Designing a nanobody against thermostable carboxypeptidase 1

The target is thermostable carboxypeptidase 1 from Gammaproteobacteria, or possibly one domain of it. The site is a mostly helical surface with short adjoining loops.

Target sequence: MSNKSHYQQLTRTFQRLSRFSHLSAIASWDMFTMMPPGGSTARGEALAELNVLEHQLLTDPKVAQWIAAAGQEDLNDVEQANLREMARRHHQAALLPESLVEAKSLAGSRCEHAWRSQRPANDWQGFAQNLKEVVKYSREEAKLRAEAKGCSPYDALLDIFEPDMTSAQLDVLFADVKTWLPDLLNRAVSKQSHQPLIAPVGPFPTALQRELGLETMSQLGFDFNVGRLDISAHPFCGGVPEDVRITTRYDENELLSALFGVIHETGARPL

Starting nanobody sequence: DVQLQASGGGSVQAGGSLRLSCVASQNLSGFYILGWYRQVPGSQRERVALIHSEATAYAGSVEGRFTISRDNAKNSIYLQMNNLKPEDSAVYYCRAYSNRDYWGQGTQVTVSS

Backbone model:
Amino acid sequence: MSNKSHYQQLTRTFQRLSRFSHLSAIASWDMFTMMPPGGSTARGEALAELNVLEHQLLTDPKVAQWIAAAGQEDLNDVEQANLREMARRHHQAALLPESLVEAKSLAGSRCEHAWRSQRPANDWQGFAQNLKEVVKYSREEAKLRAEAKGCSPYDALLDIFEPDMTSAQLDVLFADVKTWLPDLLNRAVSKQSHQPLIAPVGPFPTALQRELGLETMSQLGFDFNVGRLDISAHPFCGGVPEDVRITTRYDENELLSALFGVIHETGARPL
Amino acid sequence: DVQLQASGGGSVQAGGSLRLSCVASQNLSGFYILGWYRQVPGSQRERVALIHSEATAYAGSVEGRFTISRDNAKNSIYLQMNNLKPEDSAVYYCRAYSNRDYWGQGTQVTVSS
């Protein structure tokens, strides 16, 4: 313990951050899936507070001191790699003022909350105003990160959200799906109708599309003991590796749209 | 693509001082870890001093005698070495880390008794 005391302080801090991030991810997922519309303001404020707490913990001056001191400790290769990642995360967080973190979180929550009533009322002008605030703060973040990395704002944001996923990896995933998806689809149609195996013709009931999505996730290696599939207006993958929340949107007249969304989200991981 | 140019080495008597400089070809704010290492031929590189953000840390053998600093306007990091001892003789390398390690070419420090 004594020879790695600063590294162990960092490990404790980053475990706390991981646990708060887990709660943030689930609260965010619930906001888009299960939360009643009347809860949006309170949820948005709670999420903003949690995001600020996470930022404060990560940017505490002790974290920088522990990172420097742990660099002088006798760490094995895995621990050295972890320390480098901790240094990266601290550096990335320290680029952003706390006020920007808070403002971006609140702008996002306001935009989502207002959209629920603005969409049925065809209030596109009101939506556009809220969206402008979200874009404004996202551009400020991208600018700060791009300046520090010496790259375009888009490339800086892409690196944060999909650091380990490439278009080539997605191509491999979809090529694998092509080897078995036609057979799965034909078996589902045959059970339903006892008709000759021909191209499916809609409408495609949402229950059938859900069953195909669940089977596709299983074929891709998804573990339903640590995750679930639900409906949302905007498909996404949320949660953490031990509590995965994948969402999709069904259209009874389109079989493949929801299915390819599920494939994409099953291959992606939350940041 | 990142170049680090180390300088400031030389020969001094024990008890003397030297200041090492390392100039980077790009802004220092893009690096997560900056530091100085040293190596005696046939040995592994030894960590001497590190900077992360504004925090610094030193090897026990140099603490109190060496000071690492940075000048962002000049894209430079420095190592002020005071009260030098013969065991401080080595090639000194600067390091900058972001998504990979960048190393300077080294500068020789020789301390005679």
């Amino acid at each position: 313990m004594s020879n790695k005391s600063h590294y162990q302080q960092l490990t404790r801090t980053f475990q706390r951050l991981s646990r708060f991030s887990h709660l943030s991810a689930i609260a965010s997922w619930d906001m888009f899936t299960m939360m009643p519309p009347g809860g949006s303001t309170a949820r948005g404020e709670a999420l903003a507070e949690l995001n600020v707490l996470e930022h404060q913990l990560l940017t505490d001056p002790k974290v920088a001191q522990w990172i420097a001191a742990a660099g002088q400790e006798d760490l094995n290769d895995v621990e050295q790699a972890n320390l480098r990642e901790m240094a990266r995360r601290h550096h990335q967080a320290a680029l952003l003022p706390e006020s920007l973190v808070e403002a971006k979180s609140l702008a996002g929550s306001r935009c989502e909350h207002a959209w629920r009533s603005q969409r049925p009322a065809n209030d596109w002008q009101g939506f556009a105003q809220n969206l402008k605030e979200v874009v404004k703060y996202s551009r400020e973040e991208a600018k700060l990160r791009a300046e520090a990395k010496g790259c375009s704002p888009y490339d800086a944001l892409l690196d944060i959200f999909e650091p380990d996923m490439t278009s080539a990896q997605l191509d491999v995933l979809f090529a694998d799906v092509k080897t078995w998806l036609p057979d799965l689809l034909n078996r589902a149609v045959s059970k339903q109708s006892h008709q000759p195996l021909i191209a499916p013709v809609g409408p495609f009931p949402t229950a059938l599309q859900r069953e195909l999505g669940l089977e596709t996730m299983s074929q891709l290696g998804f573990d339903f003991n640590v995750g679930r599939l639900d409906i949302s207006a905007h498909p996404f993958c949320g949660g953490v590796p031990e509590d995965v929340r994948i969402t999709t949107r069904y259209d009874e007249n389109e079989l493949l749209s929801a299915l390819f969304g599920v494939i994409h989200e099953t291959g992606a991981r939350p940041l | 693509d990142v170049q680090l140019q180390a300088s400031g080495g030389g020969s001094v008597q024990a008890g003397g001082s030297l200041r090492l400089s390392c100039v980077a070809s790009q802004n220092l704010s893009g690096f997560y870890i900056l530091g100085w290492y040293r190596q005696v031929p046939g040995s592994q590189r030894e960590r001497v001093a590190l900077i992360h953000s504004e925090a610094t840390a030193y090897a026990g053998s140099v603490e109190g005698r060496f000071t690492i600093s940075r000048d962002n306007a000049k894209n430079s990091i420095y190592l002020q070495m005071n009260n030098l001892k013969p065991e401080d003789s080595a090639v000194y390398y600067c390091r900058a880390y972001s998504n990979r390690d960048y190393w300077g070419q080294g500068t020789q420090v020789t301390v005679s008794s």

Residues are numbered sequentially along each chain, with no antibody numbering scheme. All structures here are modeled, so every effect on binding is a prediction and not a measurement.

Initially, the binder's CDR1 lies against target Ala87, Arg88 and His91, while CDR3 meets target Arg84. CDR2 covers the target from Ala64 to Gln72 and reaches His90. Each variant mutates the binder and is compared with the parent sequence, the best design so far.

The first variant, His52→Phe with Ala55→Ser in CDR2, is expected to be a much weaker binder. No reliable binding pose emerges. His52 packs against target Ala64, Ile67, Ala87 and His90 and hydrogen-bonds to His90, a bond phenylalanine cannot make. Serine adds polarity where Ala55 rests on target Ala64 and Gln65. Either could be responsible.

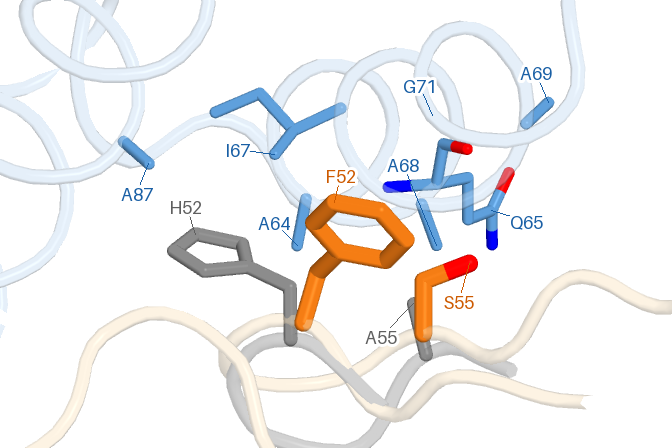
His52→Phe and Ala55→Ser overlaid on the parent pose near target Ala64, Ile67 and Ala87, with old side chains gray, new ones orange and target residues blue. Dashes in these pictures mark polar contacts in a single prediction; only those that persist from model to model count as bonds in the text.

Pairing Ala55→Thr with Ala59→Thr also gives a much weaker predicted binder, with no trustworthy placement. Ala59 only grazes target Gln72, whereas Ala55 lies against the helix, where a branched side chain may fit poorly.

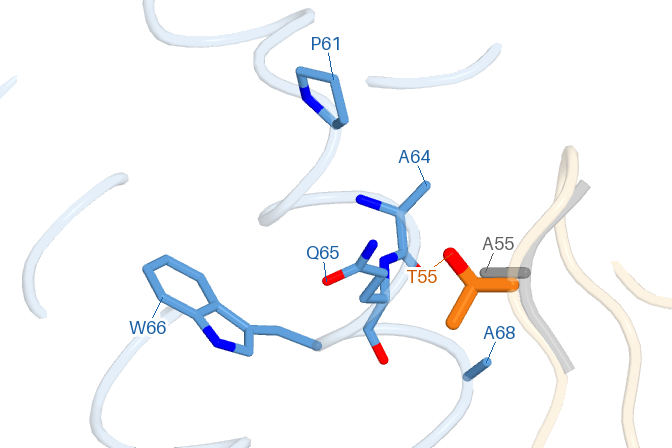
Ala55→Thr superimposed on the parent pose beside target Ala64 and Gln65.

With Ala59→Leu and, in CDR3, Tyr97→Phe, binding is expected to be far weaker. Leucine still only brushes target Gln72, and phenylalanine packs on target Arg84 as tyrosine does. Binder Ala57 loses its backbone hydrogen bond to Gln72, which may contribute.

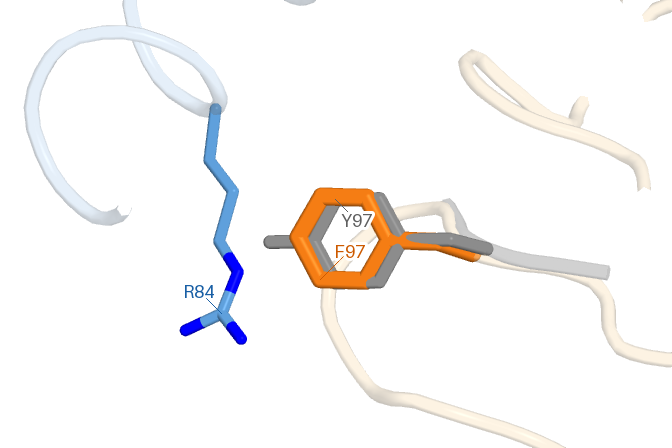
Tyr97→Phe beside target Arg84.

Ser53→Glu in CDR2 with Tyr97→Leu is expected to make a stronger binder. Serine scarcely reaches target Ala64 and His90, but the longer glutamate packs on His90 and hydrogen-bonds to target His91. Leucine keeps the Arg84 contact. The new bond is a plausible cause, though the mutations are not separated. Both enter the parent sequence.

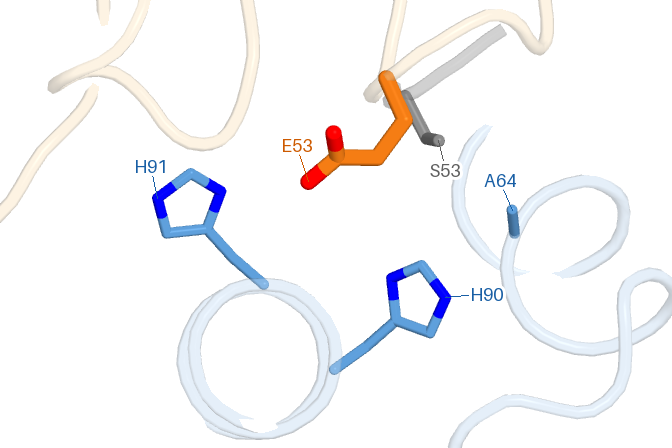
Ser53→Glu near target Ala64, His90 and His91.

Ser29→Arg in CDR1 with Thr56→Lys leaves predicted binding about the same. Arginine keeps the backbone hydrogen bond to target His91 but loses serine's bond to the backbone of target Ala148. Lysine, like threonine, hardly meets target Ala68, and binder His52 gains packing on target His90. Neither mutation is kept.

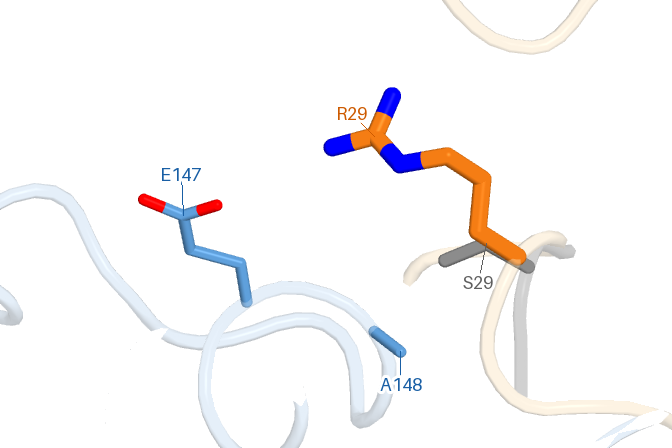
Ser29→Arg beside target Glu147 and Ala148.

A variant with Tyr32→Phe in CDR1 and Glu53→Gln is expected to bind much more weakly. Its position on the target is uncertain. Tyr32 packs on target Ala87, Arg88 and His91, and phenylalanine lacks only its hydroxyl. Glutamine removes the charge beside the target histidines. The contacts do not show which matters.

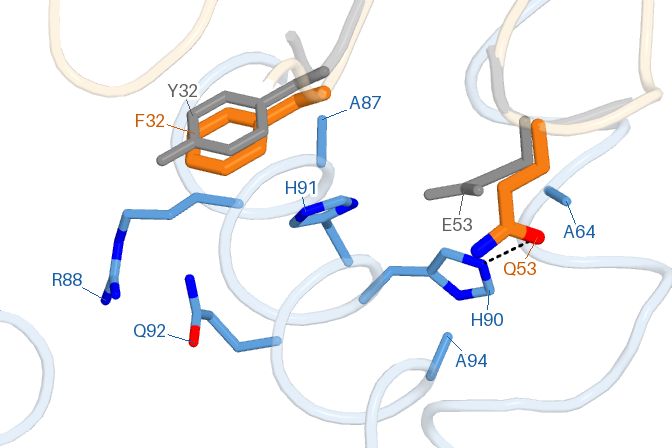
Tyr32→Phe and Glu53→Gln near target Ala87, Arg88, His90 and His91.

Ser29→Gly with Asp101→Glu yields a stronger predicted binder. Glycine retains the backbone bond to target His91 and gives up serine's bond to Ala148, while CDR3 position 101 has no lasting contact before or after. Binder Asn27 now packs on target Lys149 and Gly150, perhaps because glycine lets CDR1 settle differently. Both mutations carry forward.

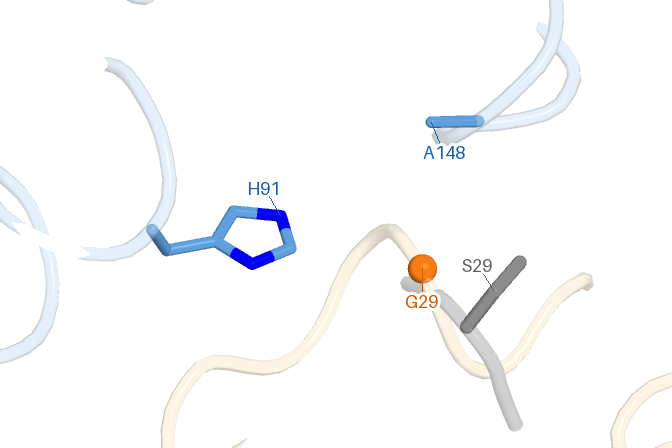
Ser29→Gly near target His91 and Ala148.

Tyr32→Lys with Arg100→Met is expected to be a far weaker binder, and no convincing complex forms in the model. Lysine replaces a broad ring with a positive charge near target Arg88. Methionine, in CDR3, cannot keep the salt bridge from Arg100 to target Asp164. Both changes plausibly hurt.

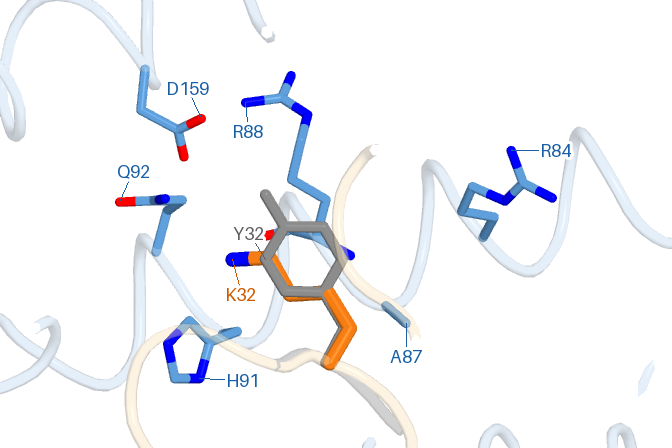
Tyr32→Lys overlaid on the parent pose near target Ala87, Arg88 and His91.

For Ala55→Tyr with Leu97→Ile, the prediction is much weaker binding, without a dependable pose. Isoleucine reshapes the side chain on target Arg84, and tyrosine brings a large ring to target Ala64 and Gln65. Serine, threonine and tyrosine at 55 all accompany large losses, suggesting little room there, although none is tested alone.

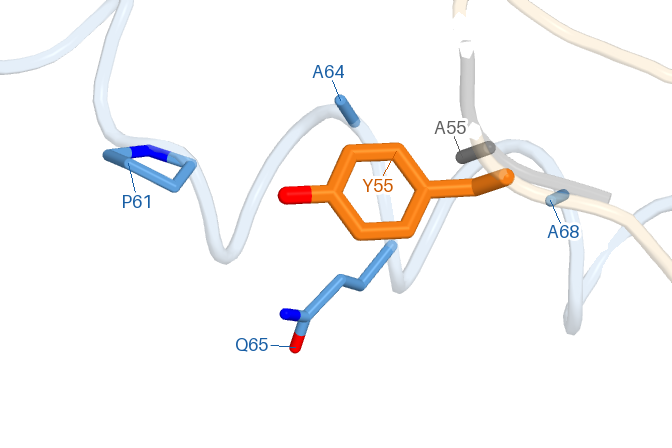
Ala55→Tyr beside target Ala64, Gln65 and Ala68.

Leu50→Asn in CDR2 with Leu97→Val is expected to bind about as well as the parent. Leu50 packs on target Ala68 and Gly71. Asparagine keeps the Gly71 contact and hydrogen-bonds to the Ala68 backbone and target Gln72, while valine still packs on Arg84. Binder Ala59 gains a backbone bond to Gln72, but Asn27 loses its packing on target Lys149 and Gly150. These changes may cancel, and the parent stays.

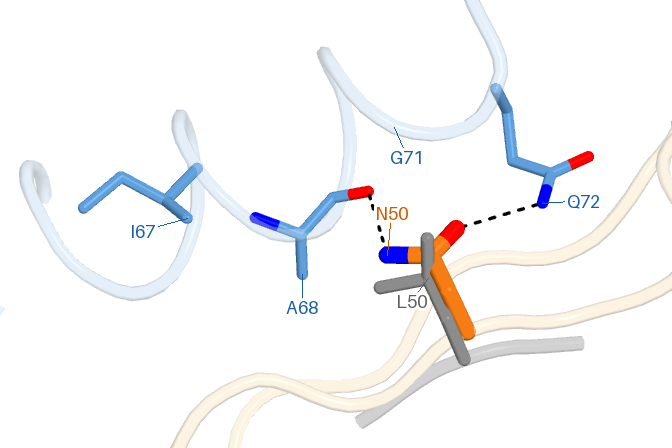
Leu50→Asn near target Ala68, Gly71 and Gln72.

Combining Gly30→Asn in CDR1 with Ser98→Gly in CDR3 gives what is expected to be a stronger binder. Gly30 only skims target Ala148 and Lys149, whereas asparagine packs on Lys149 and hydrogen-bonds to its backbone. Ser98 hardly reaches target Arg84, but glycine bonds to it through the backbone, perhaps by letting the loop approach more closely. Binder Ile33 also gains packing on target Ile67 and Leu83. Both mutations join the parent sequence.

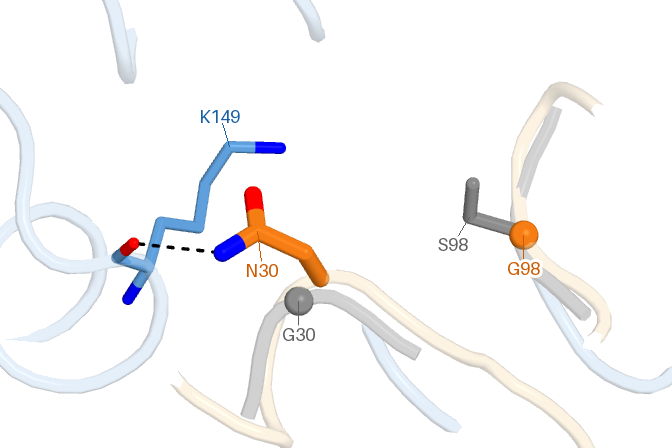
Gly30→Asn and Ser98→Gly, with target Lys149 drawn.

Leu50→Tyr with Leu97→Gly is predicted to be a weaker binder. Of leucine's contacts with target Ala68, Gly71 and Gln72, tyrosine keeps only Gly71, and glycine nearly lets go of Arg84. Binder Val48, Ala57 and Glu101 find new contacts, but Gly29 loses its bond to target His91 and Asn30 its hold on target Lys149, suggesting that the binder shifts.

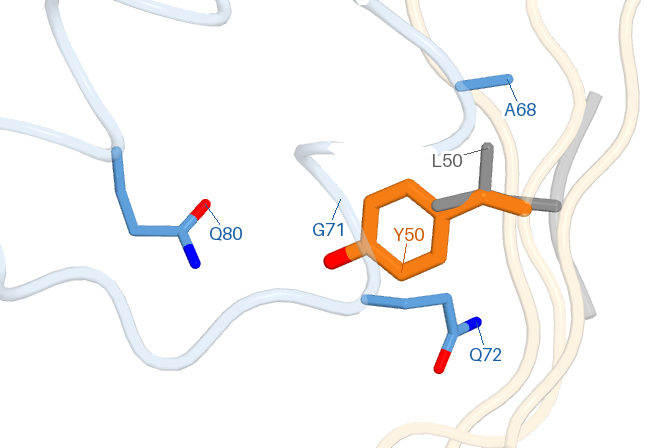
Leu50→Tyr near target Ala68, Gly71 and Gln72.

When Leu50→Tyr comes with Thr56→Ile, the expected result is a much weaker binder. The ring packs on target Ile67, Ala68 and Gly71, while position 56 remains peripheral. Binder Ile33 loses target Ile67 and Leu83, and binder Arg95 nears the like-charged target Arg84. Tyrosine may be too bulky here, disturbing contacts elsewhere.

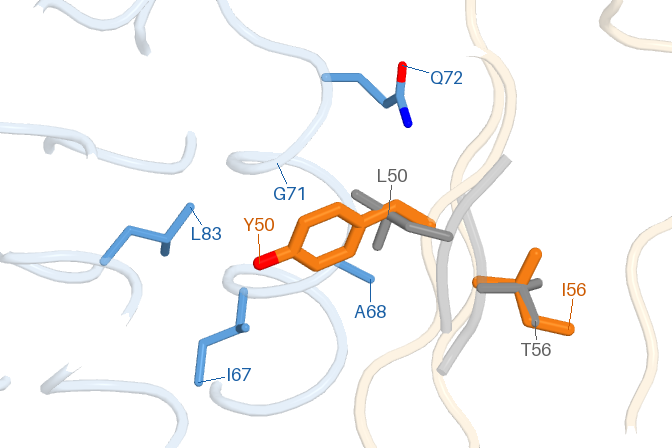
Leu50→Tyr and Thr56→Ile near target Ile67, Ala68 and Leu83.

Thr56→Trp with Gly98→Tyr is expected to bind far more weakly, and the model cannot place it with confidence. Thr56 only grazes target Ala68, but Gly98 bonds through its backbone to target Arg84. A ring at 98 could obstruct that approach, though tryptophan may also interfere.

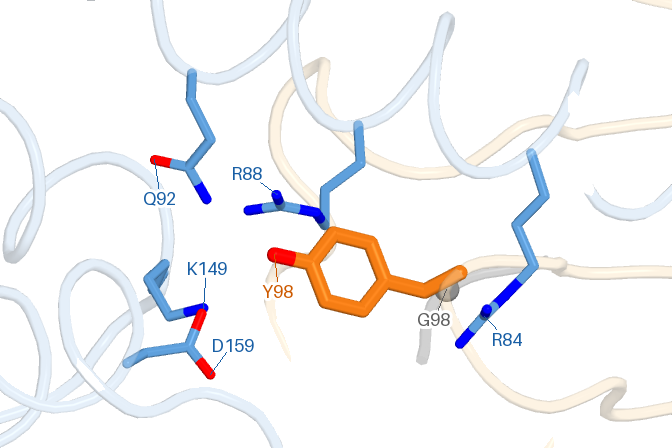
Gly98→Tyr superimposed on the parent pose near target Arg84 and Arg88.

His52→Phe with Leu97→Tyr makes a much weaker predicted binder, with no settled pose. Tyrosine at 97 packs on target Arg84 in the starting design, so suspicion falls mainly on position 52, where phenylalanine again cannot hydrogen-bond to target His90.

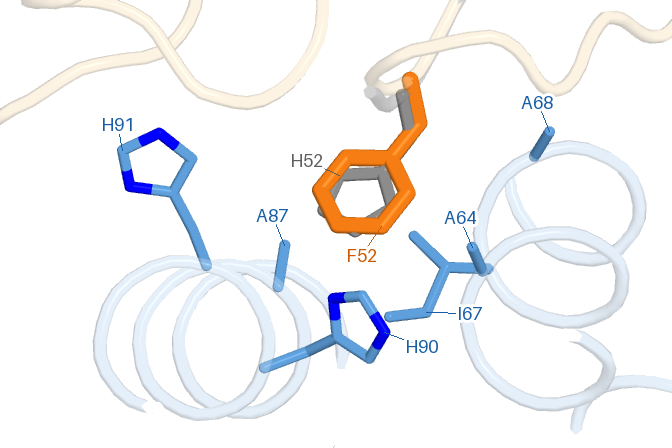
His52→Phe among target Ala64, Ile67, Ala87 and His90.

Asn27→Met in CDR1 with Leu97→Gly is expected to be a weaker binder. Methionine packs on target Lys149 and Gly150 but loses asparagine's hydrogen bond to the backbone of target Glu147. Glycine abandons Arg84, and a new salt bridge from binder Glu101 to Arg84 apparently does not compensate.

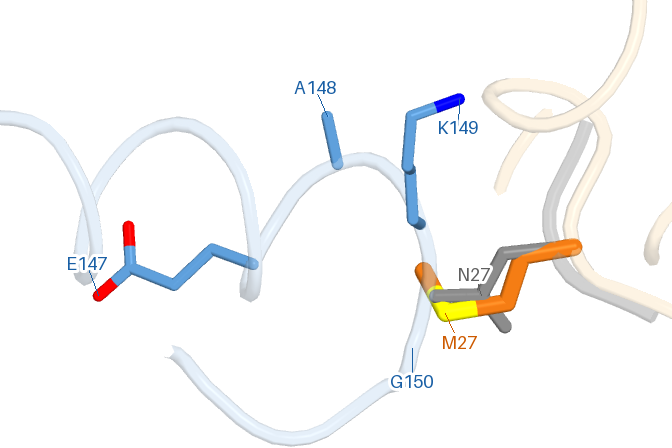
Asn27→Met beside target Glu147, Lys149 and Gly150.

The best design overall is the parent sequence carrying Ser29→Gly, Gly30→Asn, Ser53→Glu, Tyr97→Leu, Ser98→Gly and Asp101→Glu. It is expected to be a much stronger binder than the starting design, and its interface is modeled with confidence.

Final nanobody sequence: DVQLQASGGGSVQAGGSLRLSCVASQNLGNFYILGWYRQVPGSQRERVALIHEEATAYAGSVEGRFTISRDNAKNSIYLQMNNLKPEDSAVYYCRALGNREYWGQGTQVTVSS

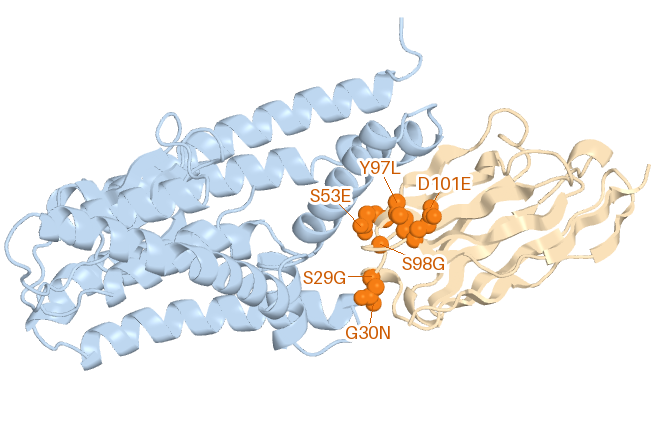
The final complex, with the target pale blue, the binder pale orange and side chains that differ from the start as orange spheres.

Because the mutations come in pairs, preferences at single positions remain inferences. At the center, the predictions favor binder His52 and Glu53 as hydrogen-bonding partners for target His90 and His91, Tyr32 against target Ala87, Arg88 and His91, and hydrophobic Ile33 on target Ile67, Leu83 and Ala87. Along the target stretch from Ala64 to Glu73, they favor a small Ala55 and a medium side chain at 50, such as leucine or asparagine, with Arg47 and Ala57 keeping their hydrogen bonds around target Gln72.

At the edges, they favor glycine at 29 and asparagines at 27 and 30 to engage the target backbone from Glu147 to Lys149. Target Arg84 appears best served by a medium aliphatic side chain at 97, such as leucine or valine, and backbone bonds from Gly98 and Asn99. The predictions argue against phenylalanine at 52, replacing Tyr32, enlarging Ala55, tyrosine at 50 or 98, and glycine at 97.